# Swapping residues in a minibinder against an S-adenosyl methyltransferase

The target was an S-adenosyl methyltransferase from Pseudonocardiaceae.

Target sequence: MVERGWIPNGIDLTRPSAARVYDAFLGGGHNFAVDREFARRAEQVFPGVSRACRANRAFLRRAVEFGVSQGVRQFLDIGSGIPTRGNVHEIAQQHSPDCRVVYVDNEAVAVAHSEMMLQGVRNTGVVDADLCRPEELLTHPVIRSLIDFDQPVMLLMLAVLHFVPDDEDPAQLVSRYMRRLAPGSLLAVTHATAAARPEEMSALERLYAGSTNPAKARTPEWIAGLFRDCESVPPGLCYVPDWRPDGALRPHPEHYIFYGGVGRRSAQVRQHSGEQTG

Starting binder: MITLKMTKEEYKKLDEFLEKLSKKNDGDYSGFHFQVIYKVSGDTATVAFEDDSEDLVDEFLEELEKEKEE

Predicted complex (target, then binder):
Amino acid sequence: MVERGWIPNGIDLTRPSAARVYDAFLGGGHNFAVDREFARRAEQVFPGVSRACRANRAFLRRAVEFGVSQGVRQFLDIGSGIPTRGNVHEIAQQHSPDCRVVYVDNEAVAVAHSEMMLQGVRNTGVVDADLCRPEELLTHPVIRSLIDFDQPVMLLMLAVLHFVPDDEDPAQLVSRYMRRLAPGSLLAVTHATAAARPEEMSALERLYAGSTNPAKARTPEWIAGLFRDCESVPPGLCYVPDWRPDGALRPHPEHYIFYGGVGRRSAQVRQHSGEQTG
Amino acid sequence: MITLKMTKEEYKKLDEFLEKLSKKNDGDYSGFHFQVIYKVSGDTATVAFEDDSEDLVDEFLEELEKEKEE
């Protein structure tokens, strides 16, 4: 029976959240006026930010389709946010119904929304976990029940690592995840960069610095370093619209903020060397 | 904000209700906004709607009452 509810202590829906703002950029309905006003301000300081976010979401589809085409049947979507259209499980299970997908986010609101949206969906799970704690995350009971780490996994970290501050060492975090995955596993990353539009990105960063999710753009060279233990999947790392597009290349892909691609875990040799380097 | 506490089954009915409205509006959900904000326990959650969704919320609640009386 539906009853009037109340907002629990500690939840403040009057301030924008990065997850709801991203949903607003995508044209979704899981946001409020405060998030849409933030999104309008973001578009003013960085014309085209909404288009860039939509291109990043279109990259998610192409990356997941590629993963299924390579025989990958298991997906970890880290920093998955609020479910929108074109979710990983929808794409993967359309191509191969036995695909297993786990969504991970540390925002309780995003987790609660995902749990309600995903009820009754086979071979899926939602985990409330901190991506900055990979060993705890990867041993979570839901992940252990759905993911066989002796088989290839596609690890997705799309538009999330720019929210990880330098003192959490996001490059080392990626390395820690990749060491736990089987050979043939895939890493998909997209990350904000200022390389083409430094002044507009600086303004966007200042806007986000006043939010609960400060963001930091990084250079294409830094982003490439996340893949140093991977064999690059053609066309290699690029701005998102150029990564295996469906049709004609878009003009000025560098204007789309996000740089990244897909890498294949090359070998377990680094784990057996006894060397731990950042 | 308008907040409703509902079960998973009631949420599924909300999703179906909104899908019907979306089809009448050419697949556009932009006219109403909501967020699941809290999962209390078991199969229940709190859903928040913007204040300008009051008429849609009232319509949904009326639909649920009709189904309950069947």
């Amino acid at each position: 029976m539906v009853e009037r509810g109340w907002i629990p202590n500690g939840i403040d829906l009057t301030r924008p959240s990065a997850a709801r703002v991203y949903d607003a950029f995508l044209g979704g309905g899981h946001n409020f006026a405060v998030d849409r006003e933030f999104a309008r301000r973001a578009e003013q300081v960085f014309p085209g930010v909404s288009r860039a976010c939509r291109a990043n979401r279109a990259f998610l589809r192409r990356a997941v389709e590629f993963g299924v085409s390579q025989g990958v049947r298991q997906f970890l979507d880290i920093g998955s946010g609020i479910p929108t259209r074109g979710n990983v499980h929808e794409i993967a299970q359309q191509h191969s119904p036995d695909c297993r997908v786990v969504y991970v986010d540390n925002e309780a609101v995003a987790v609660a929304h995902s749990e309600m949206m995903l009820q009754g969906v086979r071979n899926t799970g939602v985990v409330d976990a901190d991506l900055c704690r990979p060993e705890e995350l990867l041993t979570h009971p839901v992940i252990r029940s759905l993911i066989d780490f002796d088989q290839p996994v596609m690890l997705l970290m799309l538009a999330v690592l720019h929210f990880v501050p330098d003192d959490e060492d996001p490059a080392q975090l990626v390395s820690r995840y990749m060491r736990r995955l089987a050979p043939g596993s895939l890493l998909a990353v997209t990350h904000a960069t200022a390389a083409a539009r430094p002044e507009e990105m600086s303004a966007l960063e200042r806007l986000y610095a006043g939010s609960t999710n400060p963001a930091k753009a990084r250079t294409p060279e830094w982003i490439a370093g996340l893949f140093r233990d991977c064999e690059s999947v053609p066309p290699g790392l690029c701005y998102v619209p150029d990564w295996r597009p469906d049709g004609a290349l878009r003009p000025h892909p560098e204007h789309y903020i996000f740089y990244g691609g897909v890498g294949r875990r090359s070998a377990q040799v680094r784990q057996h060397s006894g060397e731990q380097t950042g | 904000m308008i907040t409703l506490k509902m079960t998973k089954e009631e949420y599924k009915k909300l999703d179906e209700f909104l899908e019907k409205l979306s089809k009448k509006n050419d697949g556009d959900y932009s006219g109403f906004h909501f967020q699941v904000i809290y999962k209390v326990s078991g199969d229940t959650a709190t859903v928040a709607f913007e204040d300008d969704s009051e008429d849609l919320v009232d319509e949904f609640l009326e639909e649920l009452e009709k189904e309950k009386e069947e």

All structures and binding effects here were computed rather than measured, so they could be mistaken.

## 1. Y11F

Tyr11, in the binder's first helix, rested against target Met116 and Met117. Bearing the Y11F swap, the binder was predicted to bind with about the same strength, so the starting design remained the current lead.

Phe11 kept Met116 but lost Met117, and binder Thr3 left target Ile7. The hydroxyl probably added little to the ring's packing.

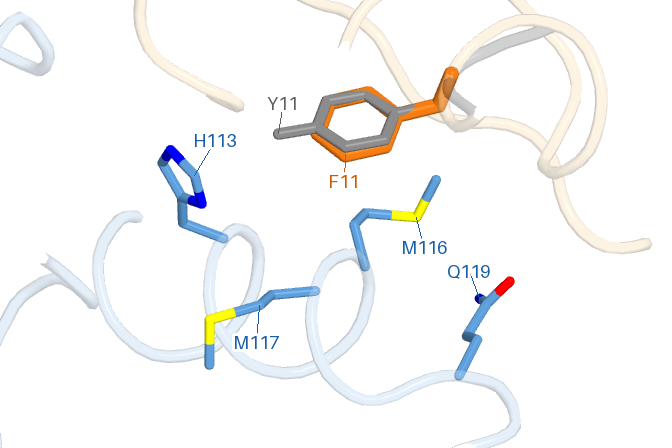
Y11F near target Met116 and Met117, with the old side chain gray, the new one orange and target residues blue. Here and below, any dashes link polar atoms that lie close in one sampled model; the text follows the consensus of the predictions, so the two can differ.

## 2. E50I

Binder Glu50, in a loop, touched target Phe32 and Ala33, hydrogen-bonded to the Ala33 backbone and formed a salt bridge with Arg36. In the E50I variant, the binder's predicted hold was far weaker, and the swap was dropped.

The binder could no longer be placed reliably. Isoleucine's side chain can neither pair with arginine nor accept a hydrogen bond, so a polar anchor was likely lost.

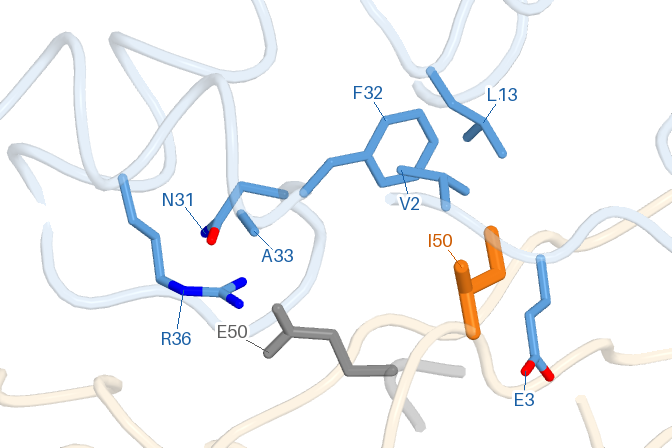
E50I with target residues including Phe32, Ala33 and Arg36.

## 3. E10Q

Glu10, in the binder's first helix, lay against target Met1 and Val2 and hydrogen-bonded to their backbone. In silico, the E10Q variant's affinity was on par with the current lead, which stayed.

Gln10 kept only the packing against Val2, suggesting that the charge and hydrogen bonds contributed little.

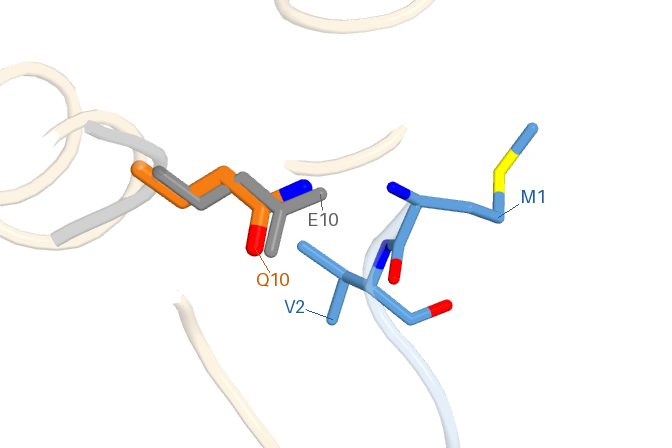
E10Q beside target Met1 and Val2.

## 4. F32N

The binder's own Phe32, a loop residue, only grazed target Gly29. F32N left the modelled hold about as it was and was not carried forward.

Asn32 made no lasting contact. The ring apparently sat too far out to bury useful surface against the target.

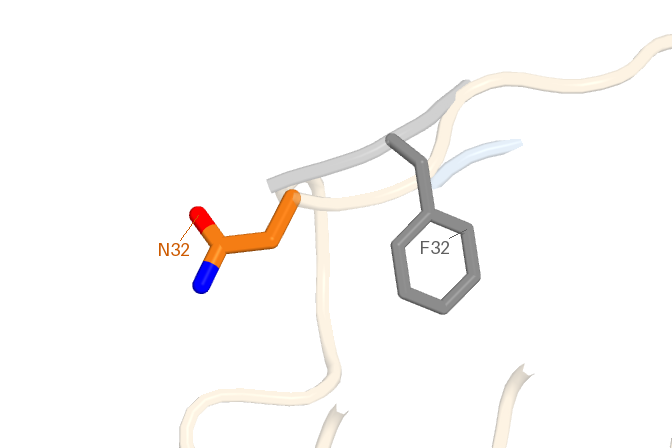
F32N in the binder, with no target residue near enough to draw.

## 5. E10Y

This swap put an aromatic ring in place of binder Glu10, next to target Met1 and Val2. I'd call E10Y neutral for predicted binding, and the current lead kept its glutamate.

Tyr10 packed against both residues without the hydrogen bonds, and binder Met6 gained contact with target Val2. With glutamine also tolerated, the position seemed undemanding.

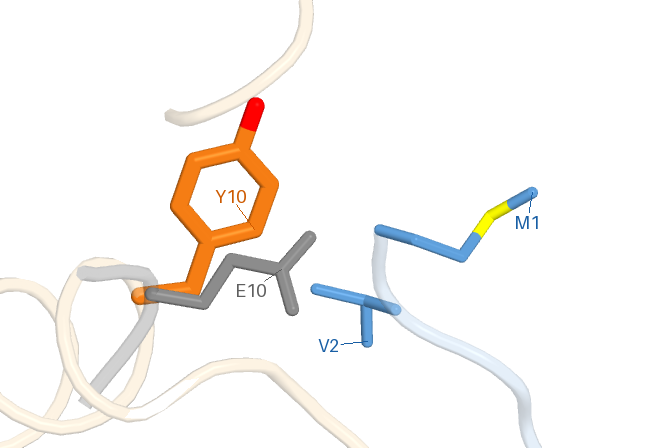
E10Y beside target Met1 and Val2.

## 6. M1E, T3K, L4Y and K8S

Binder Met1 nestled against target Ile7, Leu13 and Phe32. On the first strand, Thr3 hydrogen-bonded to the backbone of target Gly5 and Trp6 and touched Ile7, while Leu4 met target Val2 and Arg4. Lys8, in the first helix, contacted target Met116 and Gln119. Bearing these four swaps, the binder was predicted to bind less strongly, and none was kept.

The binder shifted. Glu1 and Tyr4 had no stable contacts, Lys3 only brushed Ile7, and Ser8 retained Gln119. Binder Lys5 also lost its backbone pairing with target Glu3. Disruption along the first strand probably mattered, though no single swap could be blamed.

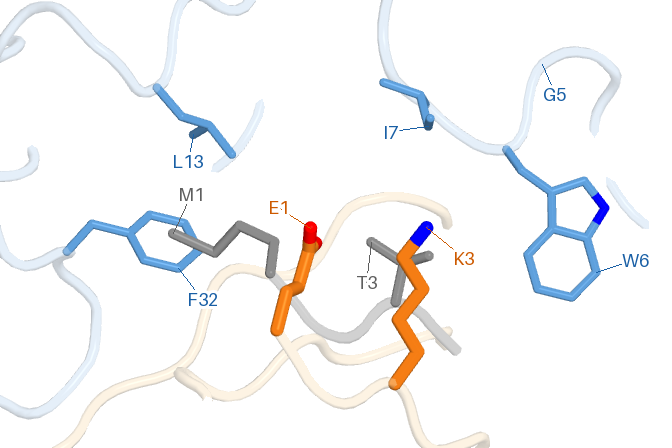
T3K and M1E with target Gly5, Trp6, Ile7, Leu13 and Phe32.

## 7. K8T, V36R, F49Y and E50L

Binder Lys8 touched target Met116 and Gln119, and Val36, on the second strand, sat against target Ala112, His113 and Met116. Phe49, on the third strand, skimmed target Phe32, while binder Glu50 paired with target Arg36. In this variant, the binder's computed hold was far weaker, and the set was discarded.

No dependable binding arrangement emerged. Losing the acid at position 50 echoed E50I, but a long, charged arginine in valine's place could also have hurt.

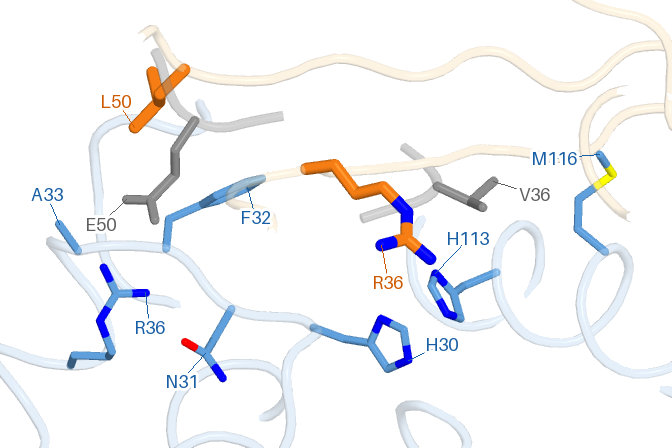
V36R and E50L, with the variant laid onto the earlier design's pose, near target Phe32, Arg36, His113 and Met116.

## 8. E50D

This swap shortened binder Glu50, the partner of target Phe32, Ala33 and Arg36, by one methylene. In silico, the E50D variant's affinity improved, and it became the current lead.

Asp50 preserved the packing, hydrogen bond and salt bridge. Binder Ile2, Met6 and Val36 gained contacts with target Trp6, Val2 and Arg20 respectively, while binder Tyr38 left target Pro8. Given E50I, the carboxylate seemed important, and its shorter reach may have seated the binder better.

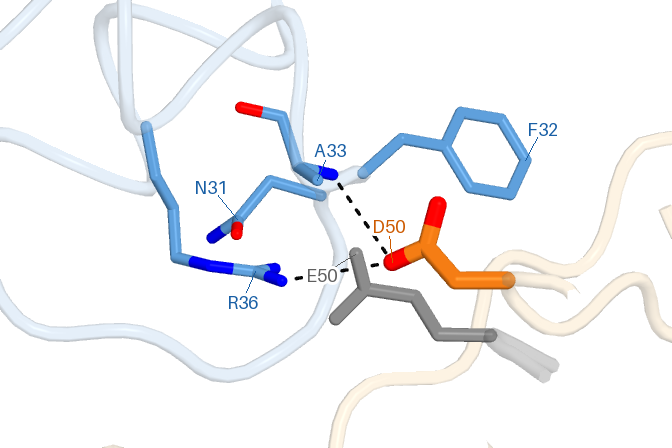
E50D with target Asn31, Phe32, Ala33 and Arg36.

## 9. T3V

Binder Thr3 paired backbone to backbone with target Gly5. Its side chain hydrogen-bonded to the target backbone at Gly5 and Trp6 and touched Trp6 and Ile7. T3V left the predicted hold tighter, and it joined E50D in the current lead.

Val3 kept the backbone pairing and packed against all three residues, although binder Ile2 lost Trp6. Valine has threonine's branched, strand-friendly shape with a methyl replacing the hydroxyl. That probably suited this largely nonpolar patch and avoided the cost of stripping water from a polar group.

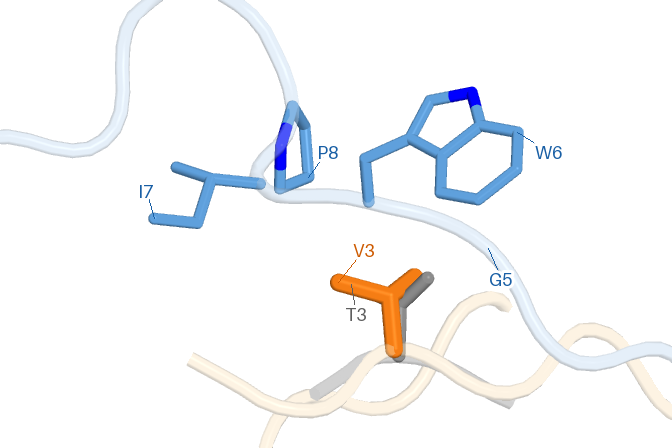
T3V alongside target Gly5, Trp6, Ile7 and Pro8.

## 10. V57A

Val57, in the binder's second helix, made only glancing contact with target Arg4. I'd call V57A a loser for predicted binding, so valine stayed.

Ala57 had no persistent target contact. Binder Val36 lost target Arg20 and Asp50 lost its packing against target Ala33, despite gains such as a salt bridge from binder Asp52 to target Arg36. The local contacts did not explain the decline. Perhaps valine supported the binder's own fold.

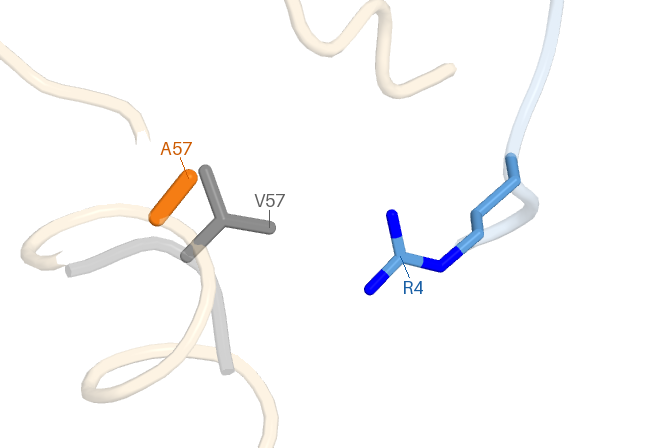
V57A near target Arg4.

## 11. K39W

Lys39, on the binder's second strand, had initially paired with target Glu115, but in the current lead it just brushed Ala112. Bearing K39W, the binder was predicted to bind far less strongly, and the swap was rejected.

Trp39 packed against target Ala112, Glu115 and Met116, but the binder moved. Despite some other gains, its Leu4, Lys8 and Phe34 lost target Arg4, Met116 and Gly29 respectively. The bulky ring likely gained local contact at the expense of the overall fit.

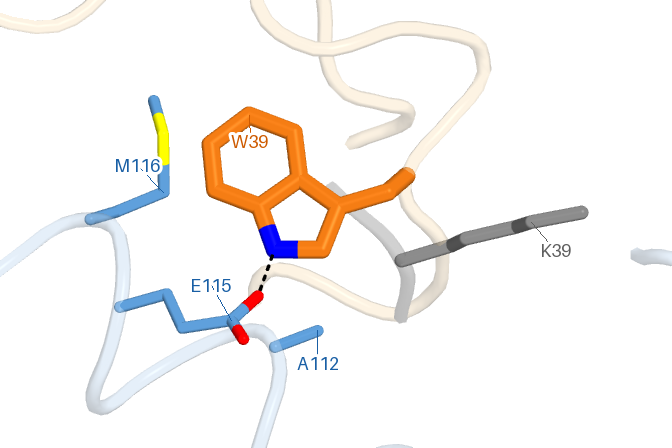
K39W with target Ala112, Glu115 and Met116.

## 12. M1L, Y29F, V40L and F49K

Binder Met1 touched target Ile7, Leu13 and Phe32, and loop residue Tyr29 touched target Gly28. On the binder's strands, Val40 met target Ala112 and Met116, and Phe49 grazed target Phe32. In this variant, the predicted hold was far weaker, and the current lead stood.

The binder's placement was too uncertain to read contacts from. Reshaped nonpolar side chains or the new charge might have been responsible, but their effects could not be separated.

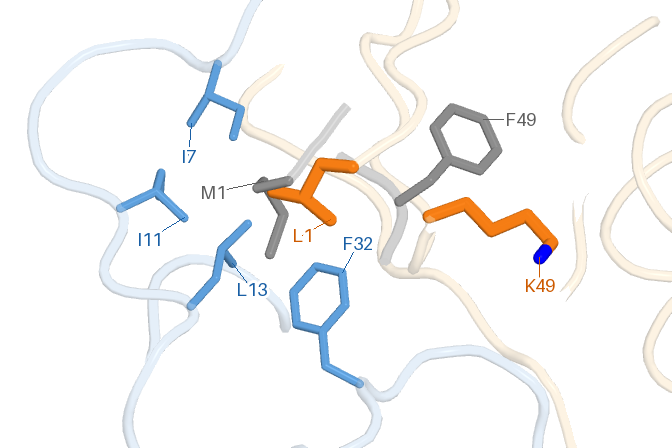
M1L and F49K with target Ile7, Ile11, Leu13 and Phe32.

## 13. M6V

Met6, on the binder's first strand, lightly touched target Val2. In silico, the M6V variant's affinity roughly matched the current lead, so methionine remained.

Val6 packed more fully against Val2, while binder Gln35 lost a hydrogen bond to target His30. These changes may have been minor or may have cancelled out.

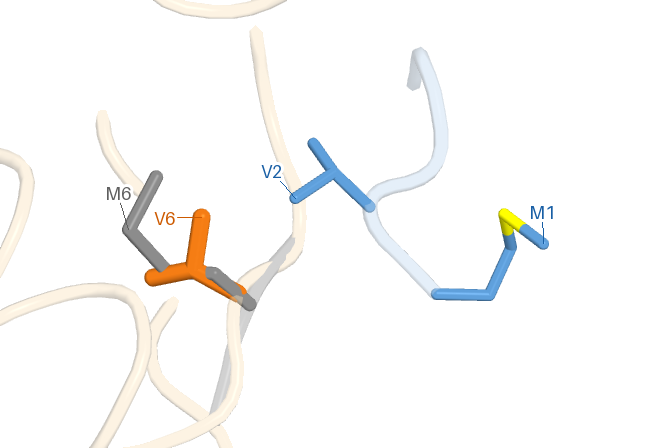
M6V beside target Met1 and Val2.

## 14. I37P

In the current lead, binder Ile37 on the second strand held the site originally occupied by Val36. It packed against target Ala112, His113 and Met116, and its backbone hydrogen-bonded to His113. I37P left the modelled hold far looser and was dropped.

Pro37 merely skimmed target Ala108. Binder Gln35 lost its hydrogen bonds to target Gly29 and His30, and Val36 lost target Arg20. Proline lacks a backbone NH and fits strands poorly, so it probably distorted this segment besides removing isoleucine's packing.

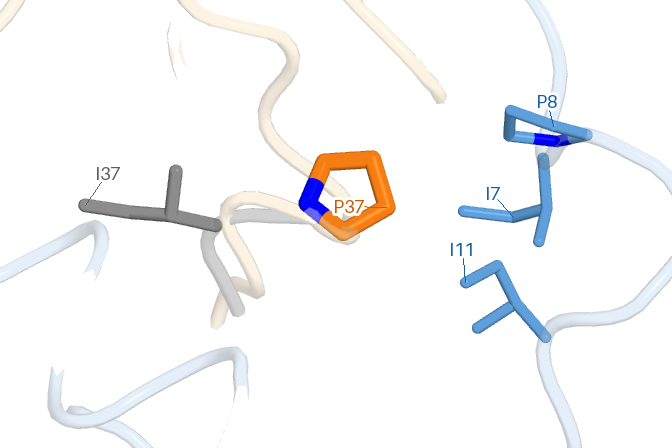
I37P, with the old binder laid onto the new pose, shown with target Ile7, Pro8 and Ile11.

## 15. A45P

Ala45, on the binder's third strand, rested against target Met116. I'd call A45P a loser for computed binding, and it was not kept.

Pro45 still touched Met116, and binder Lys5 gained a salt bridge with target Glu3. However, binder Met1 lost target Ile7, and binder Glu10 lost target Met1. Proline may have strained the sheet and disturbed these distant contacts.

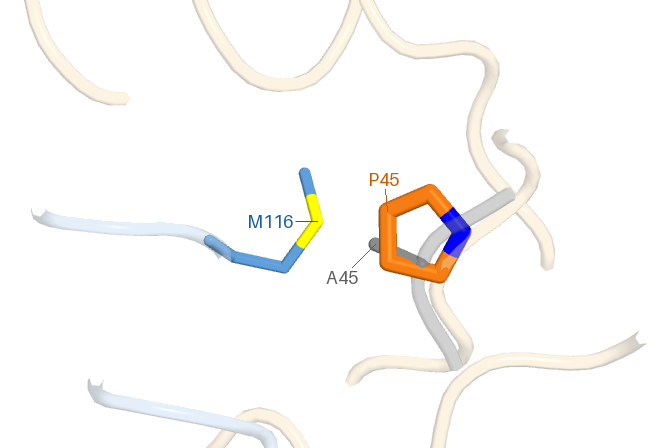
A45P next to target Met116.

## 16. I37H

This swap placed a polar ring where binder Ile37 met target Ala112, His113 and Met116. Bearing I37H, the binder was expected to bind far less strongly, so isoleucine stayed.

His37 found no stable partner. Binder Phe34 lost target Asn31 and Arg36, and Gln35 lost its pairing with target Gly29. New contacts, including a salt bridge from binder Glu19 to target Arg85, did not compensate. Since histidine retains a backbone NH, isoleucine's nonpolar shape itself likely mattered.

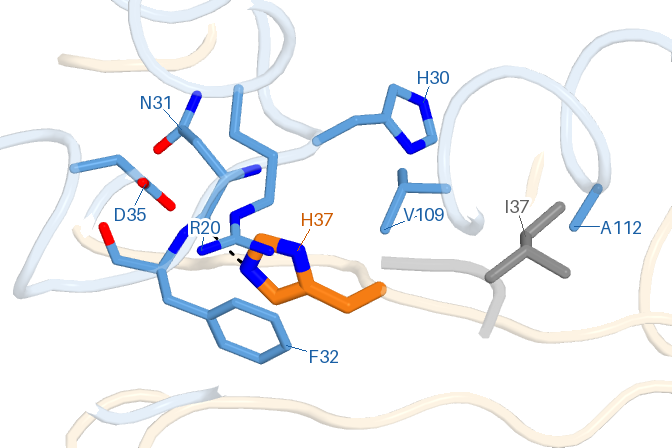
I37H with target residues including Arg20, His30, Phe32, Val109 and Ala112.

## 17. Y29E, H33N, T46Y and K66E

Binder loop residue Tyr29 lay against target Gly28, and His33 grazed target Gly29. Thr46, on the binder's third strand, and Lys66, in its second helix, had no consistent target contact. In this variant, the binder's predicted hold was stronger, and all four swaps entered the current lead.

Asn33 still grazed Gly29, the other three made no lasting contact, and binder Tyr38 gained target Leu13. These contacts did not clearly explain the improvement, and no swap could be credited alone.

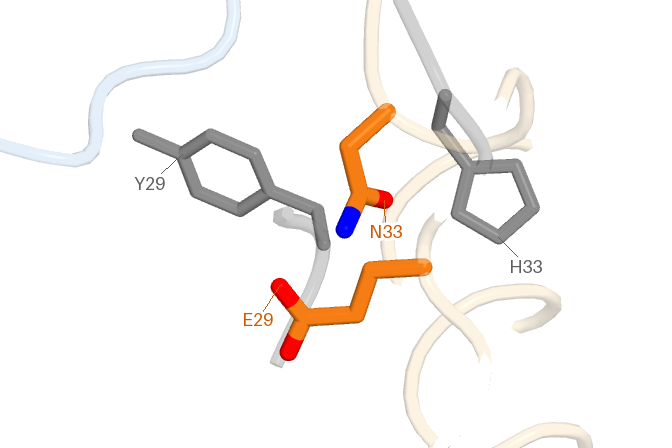
Y29E and H33N, with the old binder laid onto the new pose and no target residue near enough to draw.

## What the predictions favored

The best design carried T3V, Y29E, H33N, T46Y, E50D and K66E. Its predicted binding was far better than the starting design's, with a confidently modelled interface.

Final binder: MIVLKMTKEEYKKLDEFLEKLSKKNDGDESGFNFQVIYKVSGDTAYVAFDDDSEDLVDEFLEELEEEKEE

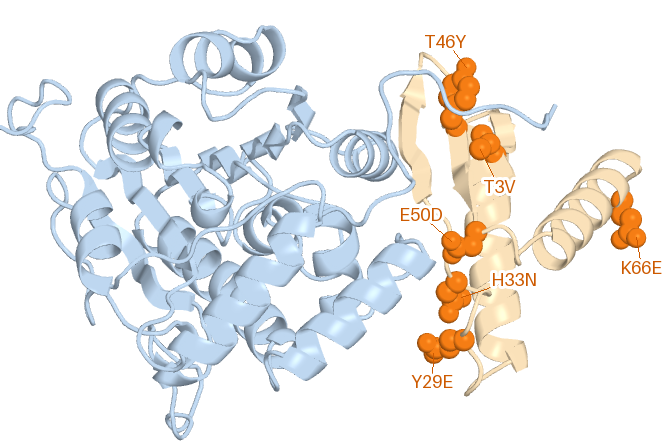
The final complex, with the target pale blue, the binder pale orange and side chains that differ from the start as orange spheres.

Along the target's N-terminal stretch, the predictions favored a paired strand, with binder Val3 and Lys5 bonded through their backbones to target Gly5 and Glu3. A nonpolar, branched side chain did best at position 3, with binder Met1, Leu4 and Tyr38 adding packing nearby.

At target Ala33 and Arg36, they favored an acid at binder position 50, preferably aspartate. Against the target helix bearing Ala112, His113 and Met116, they favored isoleucine at binder position 37, supported by Val40 and Ala45. Binder residues 34 to 36 lay along the target loop from Gly29 to Phe32.

Binder positions 6, 10, 11 and 32 tolerated the swaps tried without benefit. The predictions argued against a hydrophobic residue at 50, histidine at 37, proline at strand positions 37 or 45, tryptophan's bulk at 39, and trimming Val57 to alanine, even though that valine hardly reached the target.